# Designing a nanobody against a bacterial type II toxin-antitoxin system RelE/ParE family toxin

Target toxin: MNGIVRRRASARRDLVMNARYFAREAGFTVANRFLDAVETTLDQLARQPGLGTRYELESDVVGELRVFPVTRFRKHLIFYRSIDGGIELVRVLHGAREIHPLLAKEFGIDDTVPDADE

Starting nanobody, numbered sequentially along the chain: QVQLVESGGGLVQPGGSLRLSCAASGSLSSILYMGWYRQAPGKQRELVAHISIDGSTKYADSVKGRFTISRDNAKNTVYLQMNSLKPEDTAVYYCNEPPPVGFRGGAIWIDDDDSWGQGTQVTVSS

Computed backbone of the complex, before any changes:
Amino acid sequence: MNGIVRRRASARRDLVMNARYFAREAGFTVANRFLDAVETTLDQLARQPGLGTRYELESDVVGELRVFPVTRFRKHLIFYRSIDGGIELVRVLHGAREIHPLLAKEFGIDDTVPDADE
Amino acid sequence: QVQLVESGGGLVQPGGSLRLSCAASGSLSSILYMGWYRQAPGKQRELVAHISIDGSTKYADSVKGRFTISRDNAKNTVYLQMNSLKPEDTAVYYCNEPPPVGFRGGAIWIDDDDSWGQGTQVTVSS
Repeated sequence: MNGIVRRRASARRDLVMNARYFAREAGFTVANRFLDAVETTLDQLARQPGLGTRYELESDVVGELRVFPVTRFRKHLIFYRSIDGGIELVRVLHGAREIHPLLAKEFGIDDTVPDADE
Repeated sequence: QVQLVESGGGLVQPGGSLRLSCAASGSLSSILYMGWYRQAPGKQRELVAHISIDGSTKYADSVKGRFTISRDNAKNTVYLQMNSLKPEDTAVYYCNEPPPVGFRGGAIWIDDDDSWGQGTQVTVSS
């Protein structure tokens, strides 16, 4: 049975920016492989939302946020939540970025960490 | 933000042809992927065709050989040439930047309704 992926606008923007990075640095063939890998990974998560590891933010407002790496592009992390019938895709972020401030900003949580370099 | 406007729909007889246009506004030339989607009454929106910036294309099985997606980067416009139209092609057609979506029978993608334009109606009827 097919699951549902509901996409936040920020996640769509992430996918565009990640694909642009790969197109610039490695060419369009690699950018296409990245997006195909994201689709493959999201298909799996939509069927099995519990596969990702819990990711803790300071606020219970967020609910159960989970993280799972993109297959074959394991430095890129999918942040998602379970919803009825599938998942909500929250962000797709490179693991070297300052993840916590970006997620806090995504959910409107007060964040005392400086974010000037975002 | 790039805004997308669909046009070119209409009423045609079975076997007829239409060419849809998706005009992008704004100054960004960074749209790597463009897709055409359609939604028939009472059905989920489905991906019909997509084209990447390198020109590679993919099509839903139901339209292969009849529809052709193409891209004019200088005009920031994507086209959908629809030939040999059938009554089951009747739908509102939308263009959007595709994330990876289900040509392979995978997950069903849902964006918030305010992520879509007005679309362009295609009606295939005798």

All complexes described here are computer models, and every binding outcome is a prediction drawn from them.

## Trial 1: F103L + S115L

F103L + S115L is predicted to leave binding essentially unchanged, so neither substitution is kept. Both lie in CDR3. Residue 103 only grazes the target's Glu39 with either side chain, and Leu115 gains packing against the target's Ala9, to no evident net benefit.

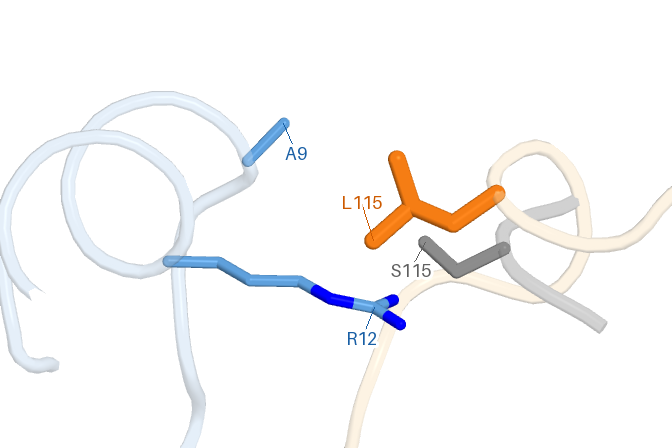
S115L near target Ala9 and Arg12, with the old side chain gray, the new one orange and target residues blue. The close-ups each come from a single predicted structure, whose polar contacts are dashed; only those that persist from model to model count as bonds in the text.

## Trial 2: P100V + D111Y + S115R

These CDR3 substitutions are predicted to impair binding severely, leaving no reliable bound model. Pro100 had packed against the target's Leu35, and Asp111 had formed a salt bridge with its Arg7. Losing that acid while adding Arg115 near the target's Arg12 plausibly makes the electrostatics unfavorable.

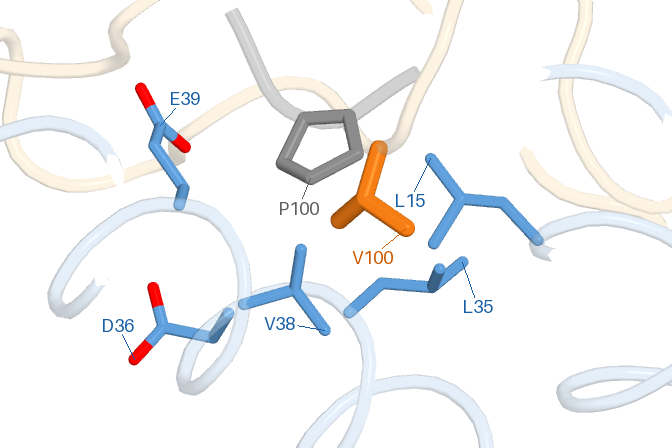
P100V overlaid on the earlier pose, with target Leu15, Leu35 and Glu39.

## Trial 3: P100L + G106S + I110V

P100L + G106S + I110V is predicted to weaken binding greatly, and its placement is uncertain. In CDR3, Gly106 was peripheral, whereas Pro100 rested on the target's Leu35 and Ile110 on its Ile4. Losing proline's rigidity or shortening the isoleucine could each be responsible.

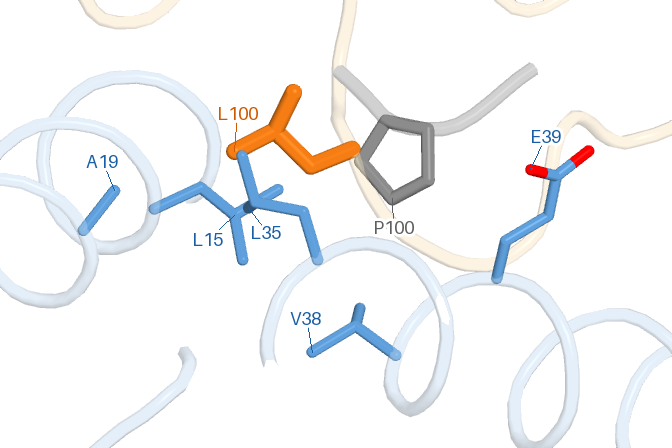
P100L overlaid on the earlier pose, with target Leu15, Leu35 and Val38.

## Trial 4: E97V + I110V

Binding is predicted to weaken sharply with E97V + I110V, which yields no trustworthy complex. CDR3's Glu97 only brushed the target's Arg12 and Val16, while Ile110 paired its backbone with the target's Val5 and Arg7. Valine generally suits such strand pairing, so I110V is suspect mainly because it recurs here.

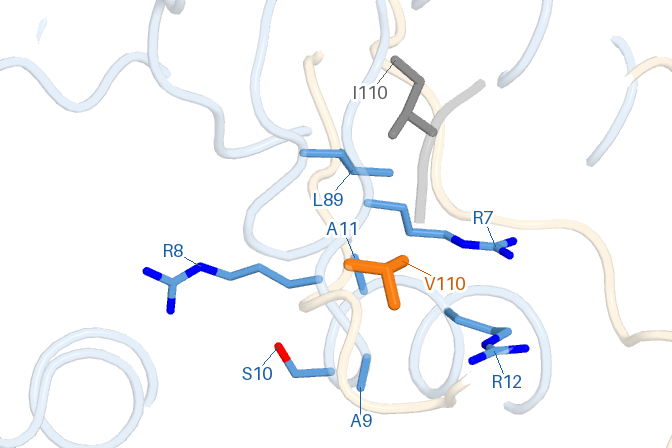
I110V overlaid on the earlier pose, with target Arg7, Arg8 and Ala9.

## Trial 5: G102Y + G106Q

Replacing these two CDR3 glycines is predicted to impair binding heavily, with no dependable pose. Gly102 had made a backbone hydrogen bond to the target's Glu39, and such a close approach may leave no room for tyrosine. Gln106 adds bulk too, so the cause remains open.

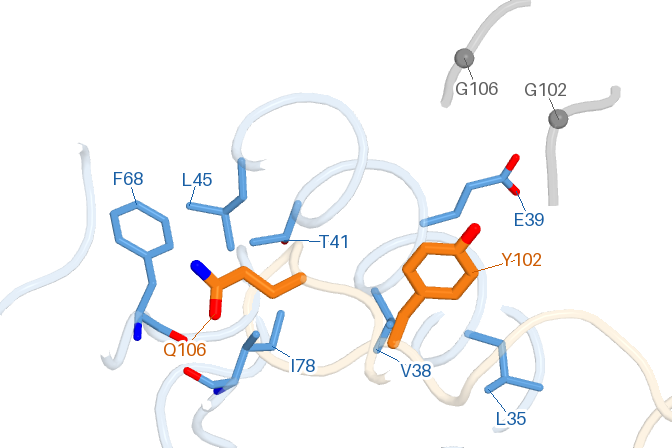
G102Y and G106Q overlaid on the earlier pose, with target Leu35, Val38 and Glu39.

## Trial 6: V101I + W109Y

V101I + W109Y is predicted to improve binding and becomes the best design so far. In CDR3, Val101 scarcely reached the target, but the longer Ile101 packs against helix residues Leu35, Val38 and Glu39. Tyr109 preserves tryptophan's packing on the target's Val5, Arg7 and Leu42 and adds a hydrogen bond to its Asp43, although the binder's Ala107 loses one there. Either substitution could contribute.

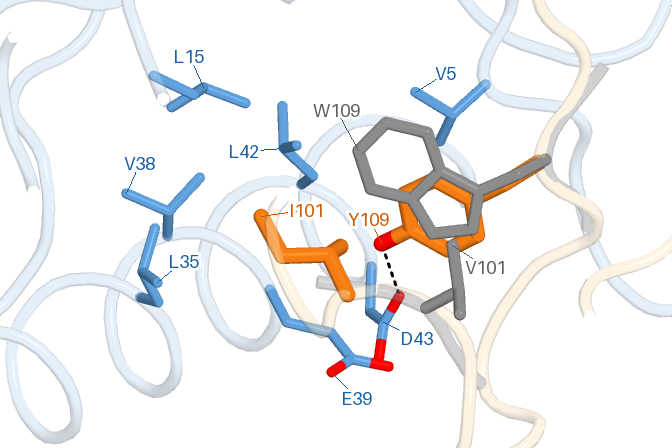
V101I and W109Y with target Val5, Leu35, Val38, Leu42 and Asp43.

## Trial 7: I53S + I108T

No appreciable change in binding is predicted for I53S + I108T, and the pair is set aside. Ser53 in CDR2 gives up most of isoleucine's contact with the target's Phe28. Thr108 in CDR3 keeps the main-chain hydrogen bonds to the target's Gly3 and Val5, which need no particular side chain.

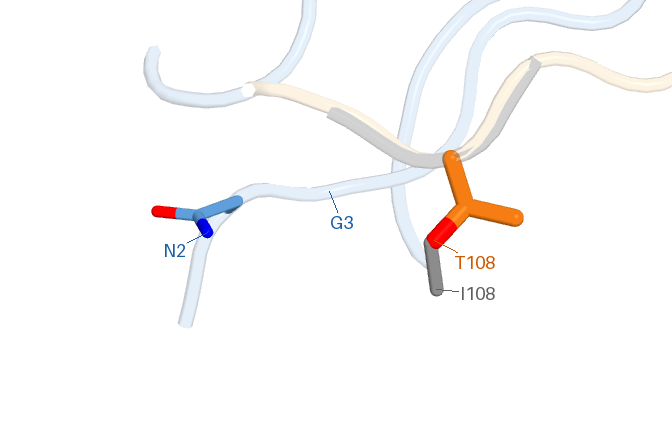
I108T beside target Asn2 and Gly3.

## Trial 8: Y33F + N96W

Y33F + N96W is predicted to weaken binding drastically, and the model cannot place the nanobody reliably. Tyr33 in CDR1 had packed on the target's Phe28 and Leu35 and hydrogen-bonded to its Asn32; phenylalanine lacks the hydroxyl for that bond. Trp96 in CDR3 may also crowd the target's Arg12.

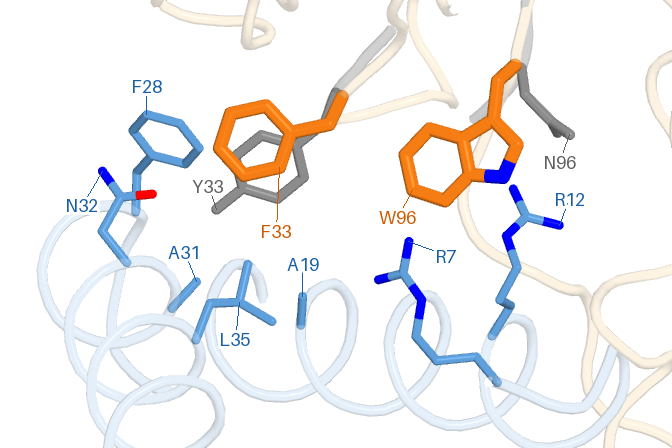
Y33F and N96W overlaid on the earlier pose, with target Arg12, Phe28, Asn32 and Leu35.

## Trial 9: P98S + G106S + I108T

Together, P98S + G106S + I108T are predicted to strengthen binding, and all are carried forward. Their own contacts hardly change and do not explain the gain. Elsewhere, the binder's Tyr37, Glu97 and Trp116 engage the target's Arg12, while Phe103 and Arg104 lose backbone hydrogen bonds to its Glu39. CDR3 may have settled differently.

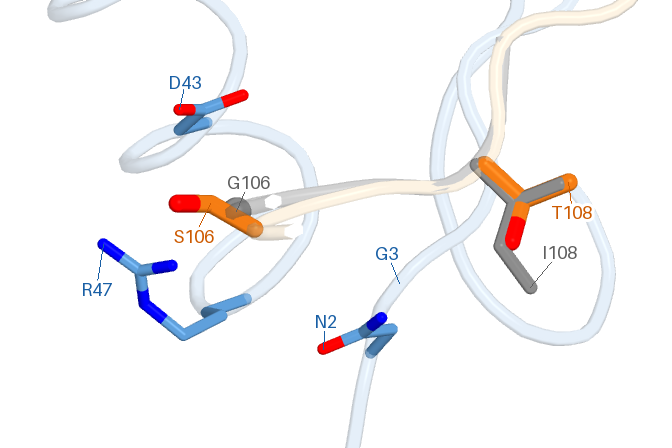
G106S and I108T with target Asn2, Gly3 and Asp43.

## Trial 10: I53S + D112G

I53S + D112G is predicted to improve binding, giving a new best design so far. CDR3's Asp112 sat close to the target's Glu88; glycine removes that like-charge pairing and keeps the backbone bonding to the target's Arg7. Ser53 again loosens contact with the target's Phe28. Relief of repulsion is the likelier explanation, though D112G is not tested alone.

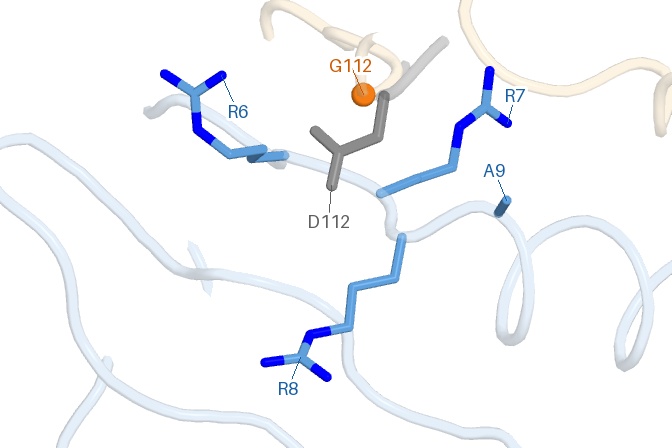
D112G beside target Arg6, Arg7 and Arg8.

## Trial 11: S30T + D54G + I101V

A large loss of binding is predicted for S30T + D54G + I101V. Thr30 in CDR1 gains a backbone hydrogen bond to the target's Arg20, but Gly54 in CDR2 abandons its Phe28. Val101 makes other contacts yet no longer packs on the target's Val38, and the binder's Arg104 loses salt bridges to Glu39 and Asp43. These losses probably outweigh the gains.

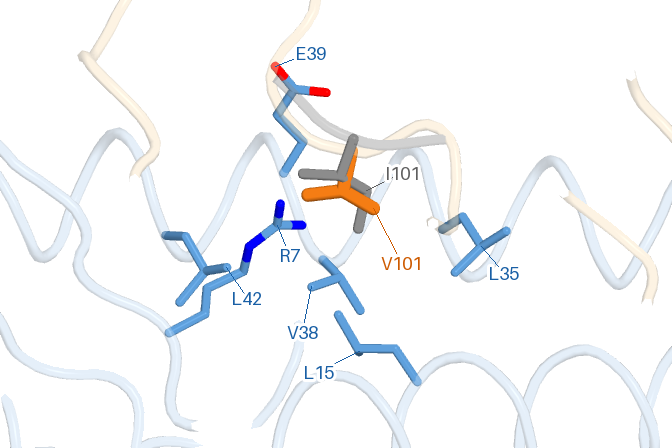
I101V with target Arg7, Leu35, Val38 and Glu39.

## Trial 12: I110F + D111Q

I110F + D111Q is predicted to impair binding profoundly, and no convincing complex emerges. Asp111 had bridged the target's Arg7 and Arg12, which neutral glutamine cannot do ionically. Phenylalanine may also fit poorly where Ile110 met the target's Ile4.

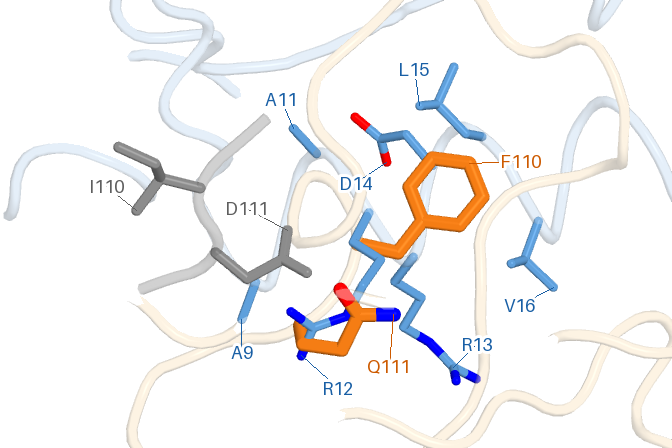
I110F and D111Q overlaid on the earlier pose, with target Ala9, Arg12 and Leu15.

## Trial 13: D54V + E97D + D111N

With D54V + E97D + D111N, binding is predicted to weaken substantially. Val54 has little contact with the target's Phe28, and the shorter Asp97 no longer packs on its Val16. Asn111 retains aspartate's shape but trades the salt bridges to the target's Arg7 and Arg12 for hydrogen bonding to Arg7, suggesting that charge matters here.

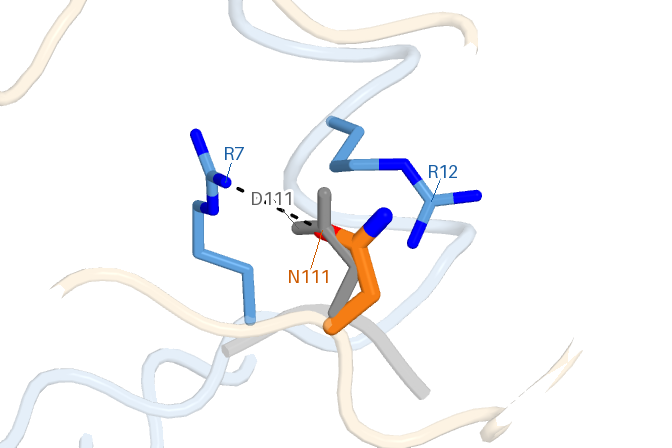
D111N with target Arg7 and Arg12.

## Trial 14: L32F + I101M + Y109N

L32F + I101M + Y109N is predicted to impair binding greatly. Phe32 in CDR1 extends its packing to the target's Ala23 and Arg24, and Met101 reaches its Leu15. However, Asn109 forfeits tyrosine's packing and hydrogen bond, and the binder's neighboring Thr108 and Ile110 lose contacts too. The missing ring seems the likeliest cause.

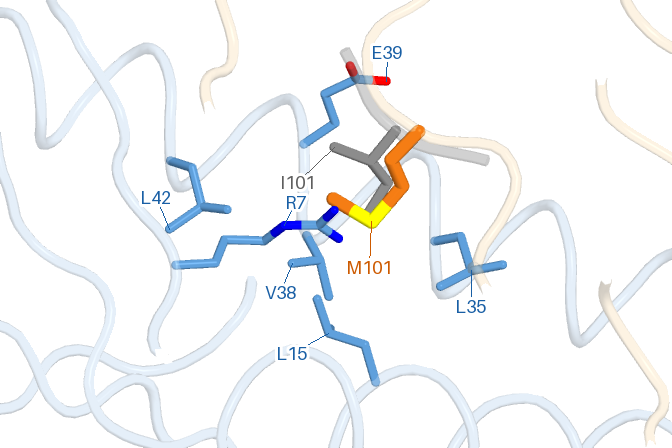
I101M with target Leu15, Val38 and Glu39.

## Trial 15: F103W + Y109R

F103W + Y109R is predicted to weaken binding severely, with no credible pose. Phe103 was marginal to the interface, so suspicion falls on Arg109, which would put a positive charge beside the target's Arg7 and nonpolar Val5 and Leu42.

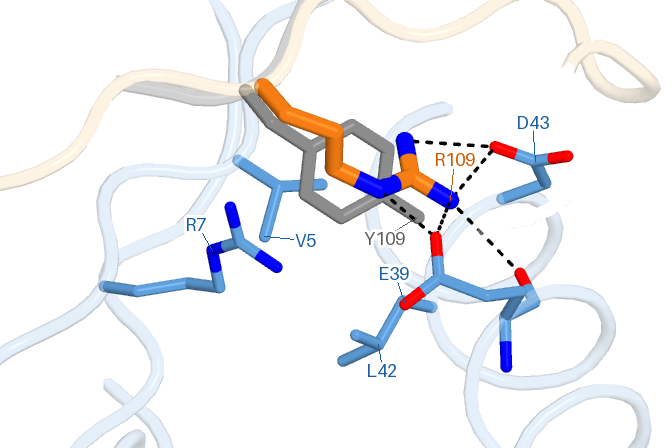
Y109R overlaid on the earlier pose, with target Val5, Arg7, Leu42 and Asp43.

## The final design and what the target favors

The best design overall comes from trial 10 and carries I53S + P98S + V101I + G106S + I108T + W109Y + D112G. Its interface is modeled with confidence, and it is predicted to bind far more strongly than the starting nanobody.

Final sequence: QVQLVESGGGLVQPGGSLRLSCAASGSLSSILYMGWYRQAPGKQRELVAHISSDGSTKYADSVKGRFTISRDNAKNTVYLQMNSLKPEDTAVYYCNESPPIGFRGSATYIDGDDSWGQGTQVTVSS

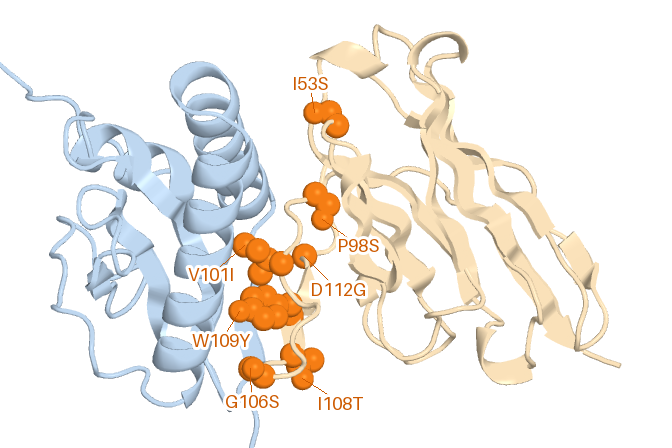
The final complex, with the target pale blue, the binder pale orange and side chains that differ from the start as orange spheres.

The predictions favor a CDR3 whose residues 108 to 112 pair backbone to backbone with the target's Gly3, Val5 and Arg7. Along this stretch they favor an aromatic ring at 109, isoleucine at 110, aspartate at 111 facing the target's arginines, and glycine at 112.

Against the target's helices, the preferred binder residues are Pro100 and Ile101 for packing on Leu35 and Val38, Gly102 for a close approach to Glu39, and Arg104 for salt bridges to Asp36, Glu39 and Asp43. The binder's Leu32, Tyr33 and Asp54 cover the patch around the target's Phe28, while serine suffices at 53.

Since substitutions always came in groups, these preferences are inferences. The predictions argue against neutralizing Asp111, losing the ring at 109, replacing Pro100 or Ile110, adding bulk at 102, or placing an acid near the target's Glu88.